Student: The target is a bacterial SnoaL-like domain-containing protein, and the binder is a 78-residue minibinder.

Target sequence: MTRIEQNKQIVNAAFDHAEKGNLEGFLKALSQDFKWTTTGSTGVSGTYDVQGLINEYFPKITASFESMPVIVPDKIIADENHVIRLGHGEGGVAKNGLEYNNIYCFVIEVENEKIKSITEYCDTALVEKAELGQYQISEN

Starting binder: GDDDDDDDDLSDAEIERLIEILENQLEEVDEAAEEIEEYAEENPDGDEEDERRIRSDGKMFAIEQLSLSSAIQELREQ

In silico complex, binder last:
Amino acid sequence: MTRIEQNKQIVNAAFDHAEKGNLEGFLKALSQDFKWTTTGSTGVSGTYDVQGLINEYFPKITASFESMPVIVPDKIIADENHVIRLGHGEGGVAKNGLEYNNIYCFVIEVENEKIKSITEYCDTALVEKAELGQYQISEN
Amino acid sequence: GDDDDDDDDLSDAEIERLIEILENQLEEVDEAAEEIEEYAEENPDGDEEDERRIRSDGKMFAIEQLSLSSAIQELREQ
Repeated sequence: MTRIEQNKQIVNAAFDHAEKGNLEGFLKALSQDFKWTTTGSTGVSGTYDVQGLINEYFPKITASFESMPVIVPDKIIADENHVIRLGHGEGGVAKNGLEYNNIYCFVIEVENEKIKSITEYCDTALVEKAELGQYQISEN
Repeated sequence: GDDDDDDDDLSDAEIERLIEILENQLEEVDEAAEEIEEYAEENPDGDEEDERRIRSDGKMFAIEQLSLSSAIQELREQ
């Protein structure tokens, strides 16, 4: 298996874990110095290490949705150190009632068979219309 | 100092009470996660919309479980 094919499999497996709710499987695919970046200047934008992902980003995401979108992969390309994963959302409904089916470009660095970074590009106008990251995180 | 965090110093008793609140919340989320799993087992032939709802709820509960567990661990390390 080529390095490029291996990188694609590593990334696809990690995203499949996340889509199935297997967050332990997703997190185990990440390097210790992992960074998640959601680009833009929205309520969910920022750069998060693993603890920030767990304690800040994920709670913001779940608080924003009545129904979380399934991210359907459309295309994957890779080189020796990077994977570009294109996809689109299906079935998403924001807490404010807006249908939320975004489009995504994930730029992913792979090093030593671990995901070192994920940078998410998406339609930030839709993020803002859906008010993602602007809802109260669960109180009870 | 004039640090806002210093204005909110928590006693050991207050920390233990917060842990108890979070543990109760985690138990509620665990029960909800079990309910969606049972529903999925009882409805294996569900349509596409049903499957998406099960997956969406399952992801939300998994995230809540992770976040609550992390918060509890951080408080215990105080």

What is the site like?

Tutor: Target Leu23, Leu27, Ile54, Phe58 and Met68 form a hydrophobic patch, bordered by polar Glu19, Gln51, Asn55 and Glu90. The binder's second helix lies across it. All structures and binding outcomes here come from computation, not measurement. Each mutant is compared with the working design, the best so far.

Student: What happens with binder Lys59 to Gly, Ala62 to Val and Ser67 to Val?

Tutor: Predicted affinity decreases sharply. Lys59 originally forms a salt bridge with target Glu19 and a hydrogen bond to the backbone of target Pro69. The mutant has no reliable pose, so blame cannot be assigned.

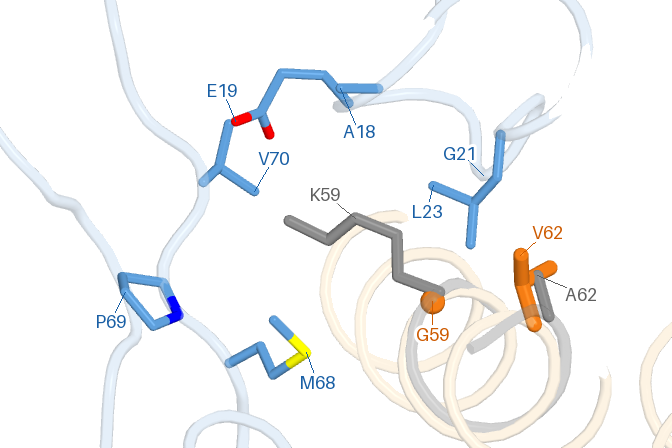
Lys59 to Gly and Ala62 to Val, overlaid on the earlier pose near target Glu19 and Leu23, with old side chains gray, new ones orange and target residues blue. In every panel, a dashed line is a polar contact in that particular model; the discussion ignores those that don't recur across predictions.

Student: And Arg55 to Glu, Lys59 to Leu and Glu74 to Leu?

Tutor: This mutant is predicted to bind much worse, and its placement is uncertain. Removing two positive charges and adding a negative one near target Glu19 may be unfavorable.

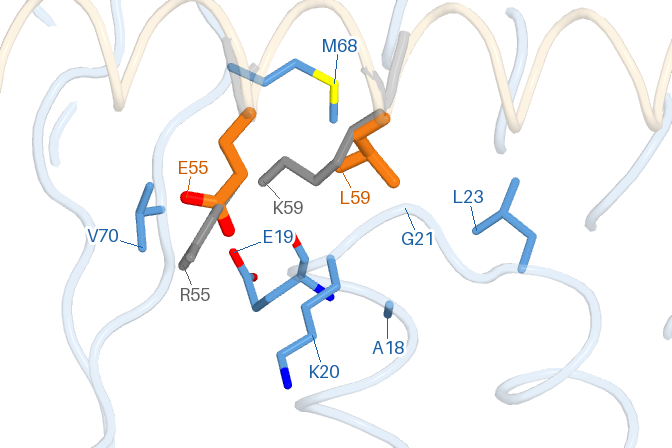
Lys59 to Leu and Arg55 to Glu, overlaid on the earlier pose near target Glu19 and Val70.

Student: What about Asp57 to Ala, Ile63 to Met and Glu77 to Ala?

Tutor: It underperforms badly in silico, with no dependable pose. Of the original residues, only Ile63 makes steady contact, against target Leu23, Phe58, Thr62 and Met68, making its replacement the suspected cause.

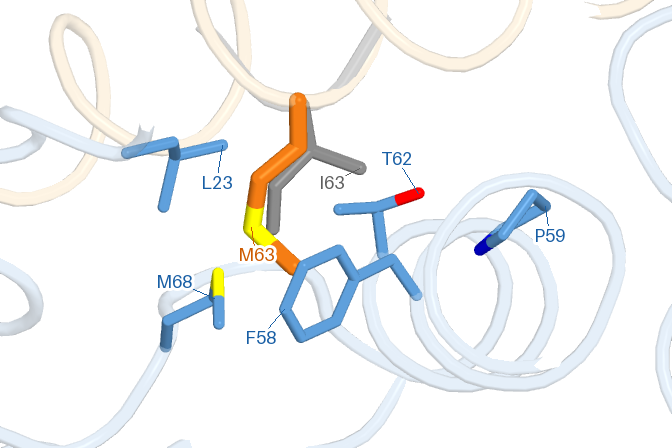
Ile63 to Met, overlaid on the earlier pose near target Leu23, Phe58 and Met68.

Student: Glu49 to Asp alone?

Tutor: Predicted affinity is essentially unchanged, and the working design stays. Neither side chain steadily touches the target.

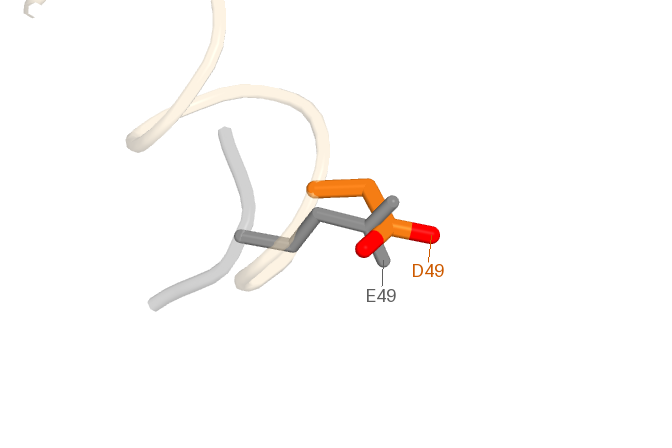
Glu49 to Asp, with no target residue close enough to draw.

Student: And Arg52 to Glu?

Tutor: This is predicted to weaken binding greatly. Arg52 only grazes target Glu90 and Gly91, but a negative charge there plausibly repels Glu90. No trustworthy pose emerges to confirm that.

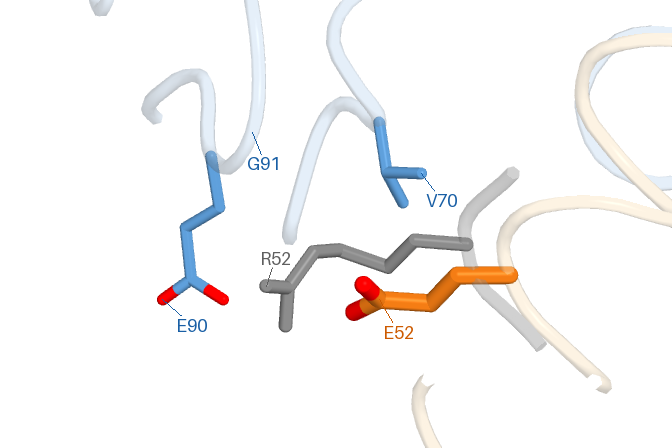
Arg52 to Glu near target Val70, Glu90 and Gly91.

Student: What of Gly58 to Ala, Ala62 to Gly and Ser67 to Ile?

Tutor: Predicted affinity increases greatly, and this becomes the working design. Binder Ser67 hydrogen-bonds to the backbone of target Ile54, whereas Ile67 rests against target Phe58 and Pro59, probably burying more hydrophobic surface. Ala58 brushes target Lys20 and Gly21 and may steady the helix, while Gly62 eases off target Gly21 and Leu23. Binder Ser70 loses its hydrogen bond to target Asn55. No replacement can take sole credit.

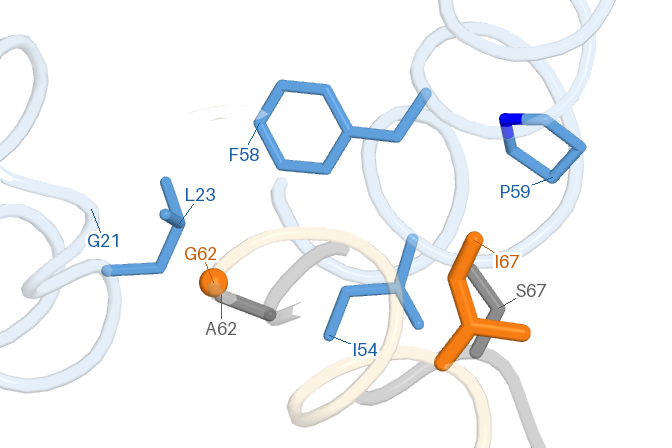
Ser67 to Ile and Ala62 to Gly near target Leu23, Phe58 and Pro59.

Student: Arg52 to His, Ala58 to Leu and Lys59 to Ala?

Tutor: This is expected to be a weaker binder. His52 gains a hydrogen bond to target Glu90, but Ala59 loses lysine's links to target Glu19 and Pro69, which may outweigh that gain.

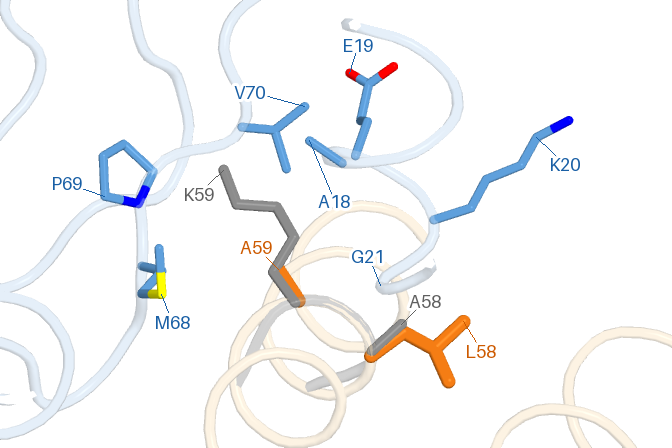
Lys59 to Ala and Ala58 to Leu near target Glu19, Lys20 and Pro69.

Student: How about Arg55 to Lys, Leu66 to Phe and Ser70 to Ala?

Tutor: Predicted affinity decreases steeply. In the working design, Arg55 leans on target Val70, and Leu66 nestles among target Leu23, Leu27, Ile54 and Phe58. Without a credible mutant pose, the cause is unresolved.

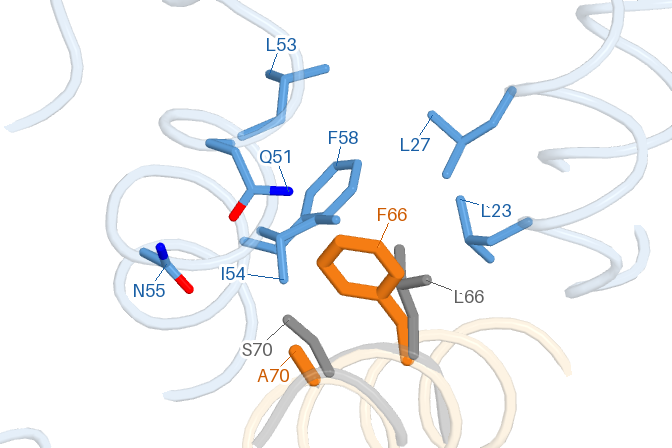
Leu66 to Phe and Ser70 to Ala, overlaid on the earlier pose near target Leu27, Ile54 and Asn55.

Student: Ser56 to Trp, Gly62 to Gln and Ile63 to Leu?

Tutor: The mutant is predicted to bind far worse and cannot be placed reliably. Ser56 hydrogen-bonds to the backbone of target Met68, and Gly62 lies beside target Gly21, so larger side chains may not fit.

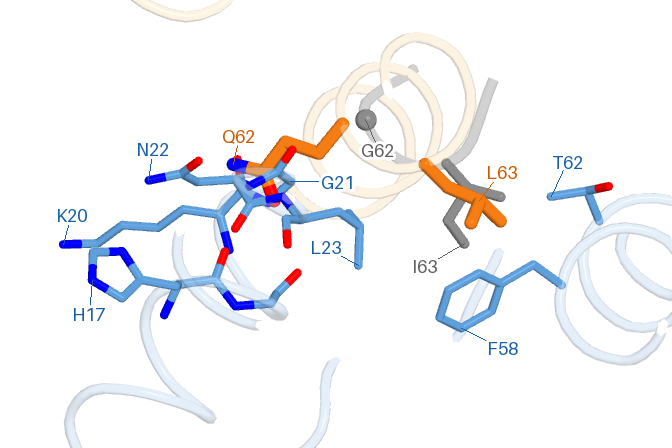
Ile63 to Leu and Gly62 to Gln, overlaid on the earlier pose near target Gly21, Leu23 and Phe58.

Student: What does Met60 to His do?

Tutor: It outperforms the working design in silico and is carried forward. Methionine touches target Thr62 and Met68, while histidine keeps only Met68, and binder Ser56 loses a hydrogen bond to target Ser67. These contacts don't explain the gain.

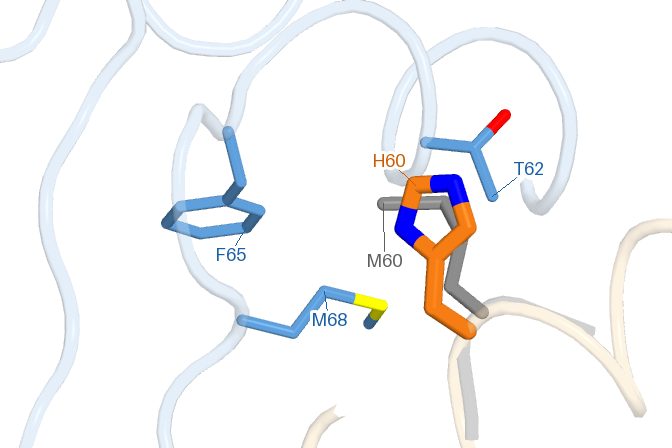
Met60 to His near target Thr62, Phe65 and Met68.

Student: Ser56 to Trp, Ala58 to Ser and Gly62 to Gln?

Tutor: This is expected to be a much weaker binder, with no settled pose. Trp56 and Gln62 again appear together, supporting the idea of crowding without isolating either.

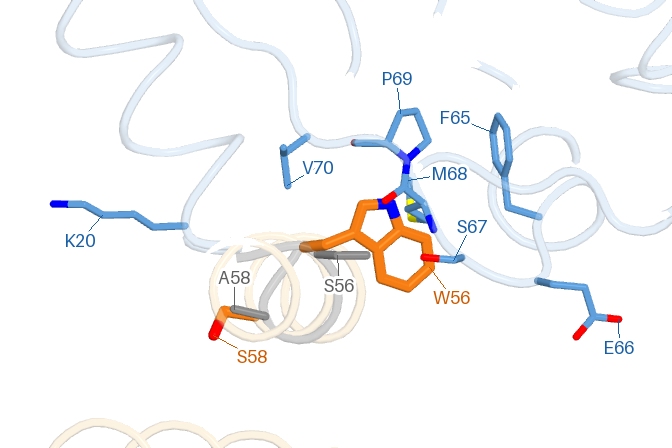
Ser56 to Trp and Ala58 to Ser, overlaid on the earlier pose near target Lys20, Ser67 and Met68.

Student: And Arg52 to Asn?

Tutor: Predicted affinity decreases. Arginine lies against target Val70 and Glu90, but asparagine retains only Val70, perhaps because it is shorter.

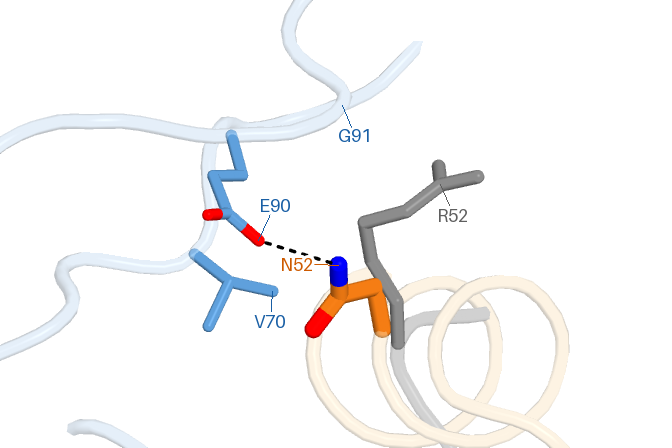
Arg52 to Asn near target Val70 and Glu90.

Student: Arg52 to Lys, Leu66 to Phe and Glu74 to Asp?

Tutor: It performs about equally in silico and is not kept. Lys52 gains a salt bridge with target Glu90, Phe66 trades target Phe58 for Glu24, and Asp74 loses glutamate's hydrogen bond to target Gln51. Gains and losses may cancel.

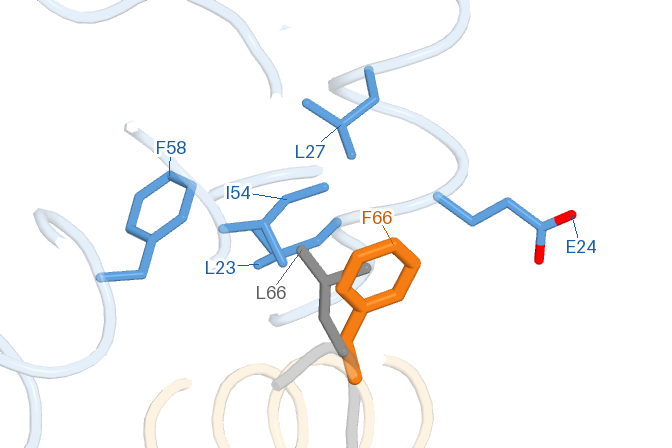
Leu66 to Phe near target Leu23, Glu24, Leu27 and Phe58.

Student: What about Ser56 to Tyr, Lys59 to Asn and Leu66 to Val?

Tutor: Together they are predicted to weaken binding severely, leaving no convincing pose. Tyrosine may crowd the target backbone at Met68, while the shorter side chains may fall short of target Glu19 and the hydrophobic patch.

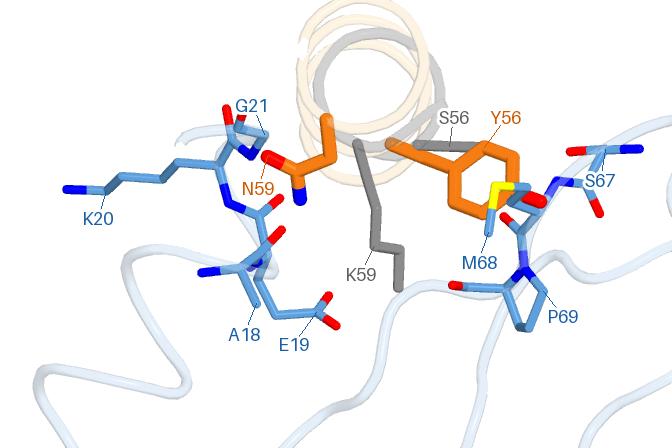
Lys59 to Asn and Ser56 to Tyr, overlaid on the earlier pose near target Glu19 and Met68.

Student: Leu66 to Phe, Ile67 to Val and Glu74 to Ile?

Tutor: This mutant underperforms heavily in silico, and its pose is uncertain. Valine may cover target Phe58 and Pro59 less fully, and Ile74's side chain cannot hydrogen-bond to target Gln51.

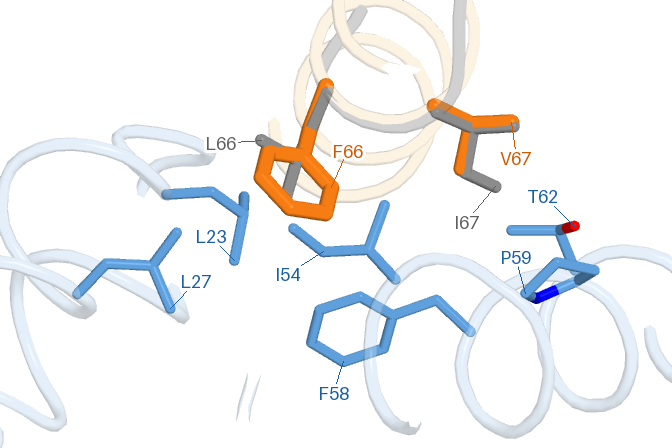
Ile67 to Val and Leu66 to Phe, overlaid on the earlier pose near target Ile54, Phe58 and Pro59.

Student: And Ala58 to Arg, Gly62 to Ala and Ile67 to Leu?

Tutor: It is predicted to bind worse. Arg58 still only skims the target, Ala62 presses more closely on target Gly21 and Leu23, and Leu67 exchanges target Phe58 for Ile54. Side-chain shape may matter as well as hydrophobicity.

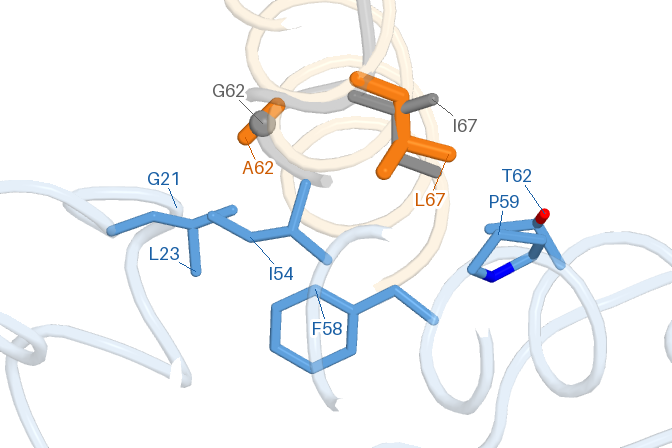
Ile67 to Leu and Gly62 to Ala near target Gly21, Ile54 and Phe58.

Student: Arg52 to Leu, Lys59 to Gln and Ile63 to Leu?

Tutor: These are predicted to strengthen binding, and all enter the working design. Leu52 still spans target Val70 and Glu90, and Leu63 keeps isoleucine's partners. Gln59 gives up the salt bridge but still touches target Glu19 and bonds to the backbone of target Pro69. Neither positive charge seems essential, though the contacts leave the improvement unexplained.

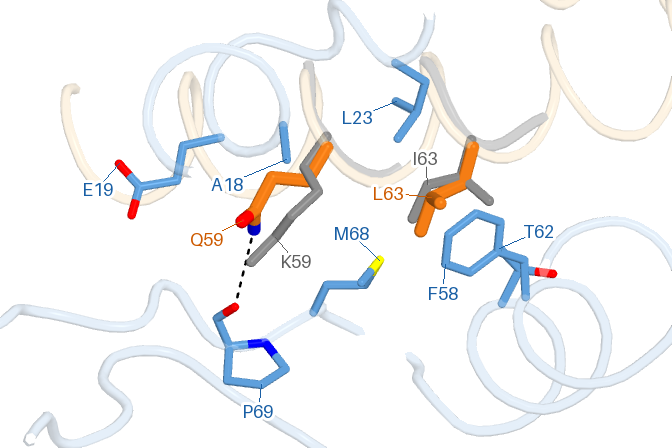
Lys59 to Gln and Ile63 to Leu near target Glu19, Phe58 and Pro69.

Student: How about Gln59 to Thr, Glu64 to Leu and Gln78 to Met?

Tutor: Predicted affinity decreases. Thr59 bonds to the target backbone at Glu19 instead of Pro69, Leu64 meets target Thr62 and Ile137, and Met78 makes no steady contact. Binder Leu63 loses target Thr62 and Met68, a possible cost.

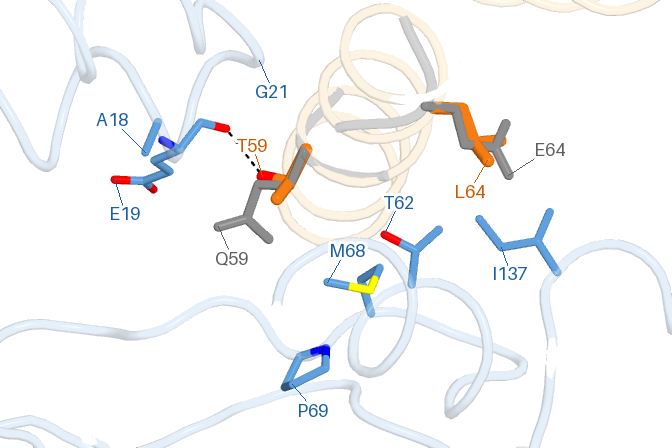
Gln59 to Thr and Glu64 to Leu near target Glu19, Thr62 and Ile137.

Student: Val29 to Ala, Glu48 to His and Gln59 to Thr?

Tutor: Predicted binding is about the same, so the working design stays. Ala29 has no steady target contact, His48 gains a hydrogen bond to target Glu90, and Thr59 bonds to the target backbone at Ala18 and Glu19. Threonine seems tolerable in this company.

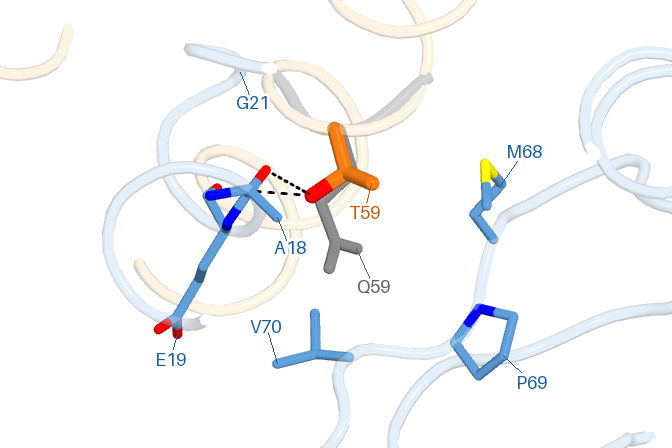
Gln59 to Thr near target Ala18, Glu19 and Pro69.

Student: Which design is best overall?

Tutor: The one carrying Leu52, Ala58, Gln59, His60, Gly62, Leu63 and Ile67. It is predicted to bind far better than the start, with a confidently modelled interface.

Final binder: GDDDDDDDDLSDAEIERLIEILENQLEEVDEAAEEIEEYAEENPDGDEEDELRIRSDAQHFGLEQLILSSAIQELREQ

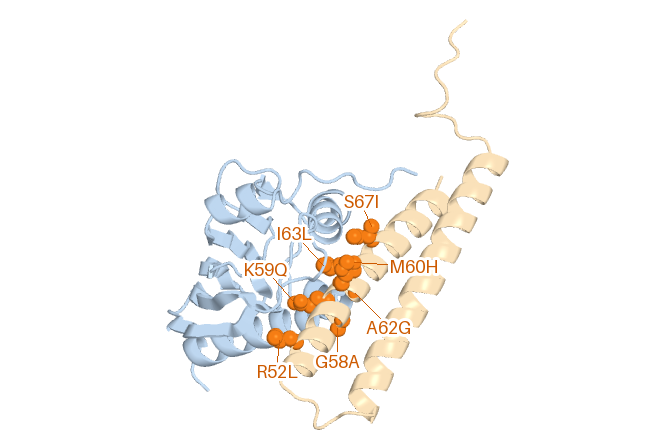
The final complex, with the target pale blue, the binder pale orange and side chains that differ from the start as orange spheres.

Student: So what does this target want from a binder?

Tutor: The predictions favor a helix with an aliphatic center: Leu63 and Leu66 over the patch around target Leu23 and Phe58, and Ile67 against target Phe58 and Pro59. Binder His60 touches target Met68, and position 52 seems to suit a side chain reaching both target Val70 and Glu90, such as leucine.

Around that center, they favor polar partners. Binder Ser56 and Gln59 hydrogen-bond to the target backbone, Arg55 forms a salt bridge with target Glu19, and Glu74 bonds to target Gln51.

They disfavor glutamate or asparagine at binder position 52. Bulk at 56 and 62, and side chains at 59 that cannot hydrogen-bond, also look best avoided, although that evidence comes only from combined replacements.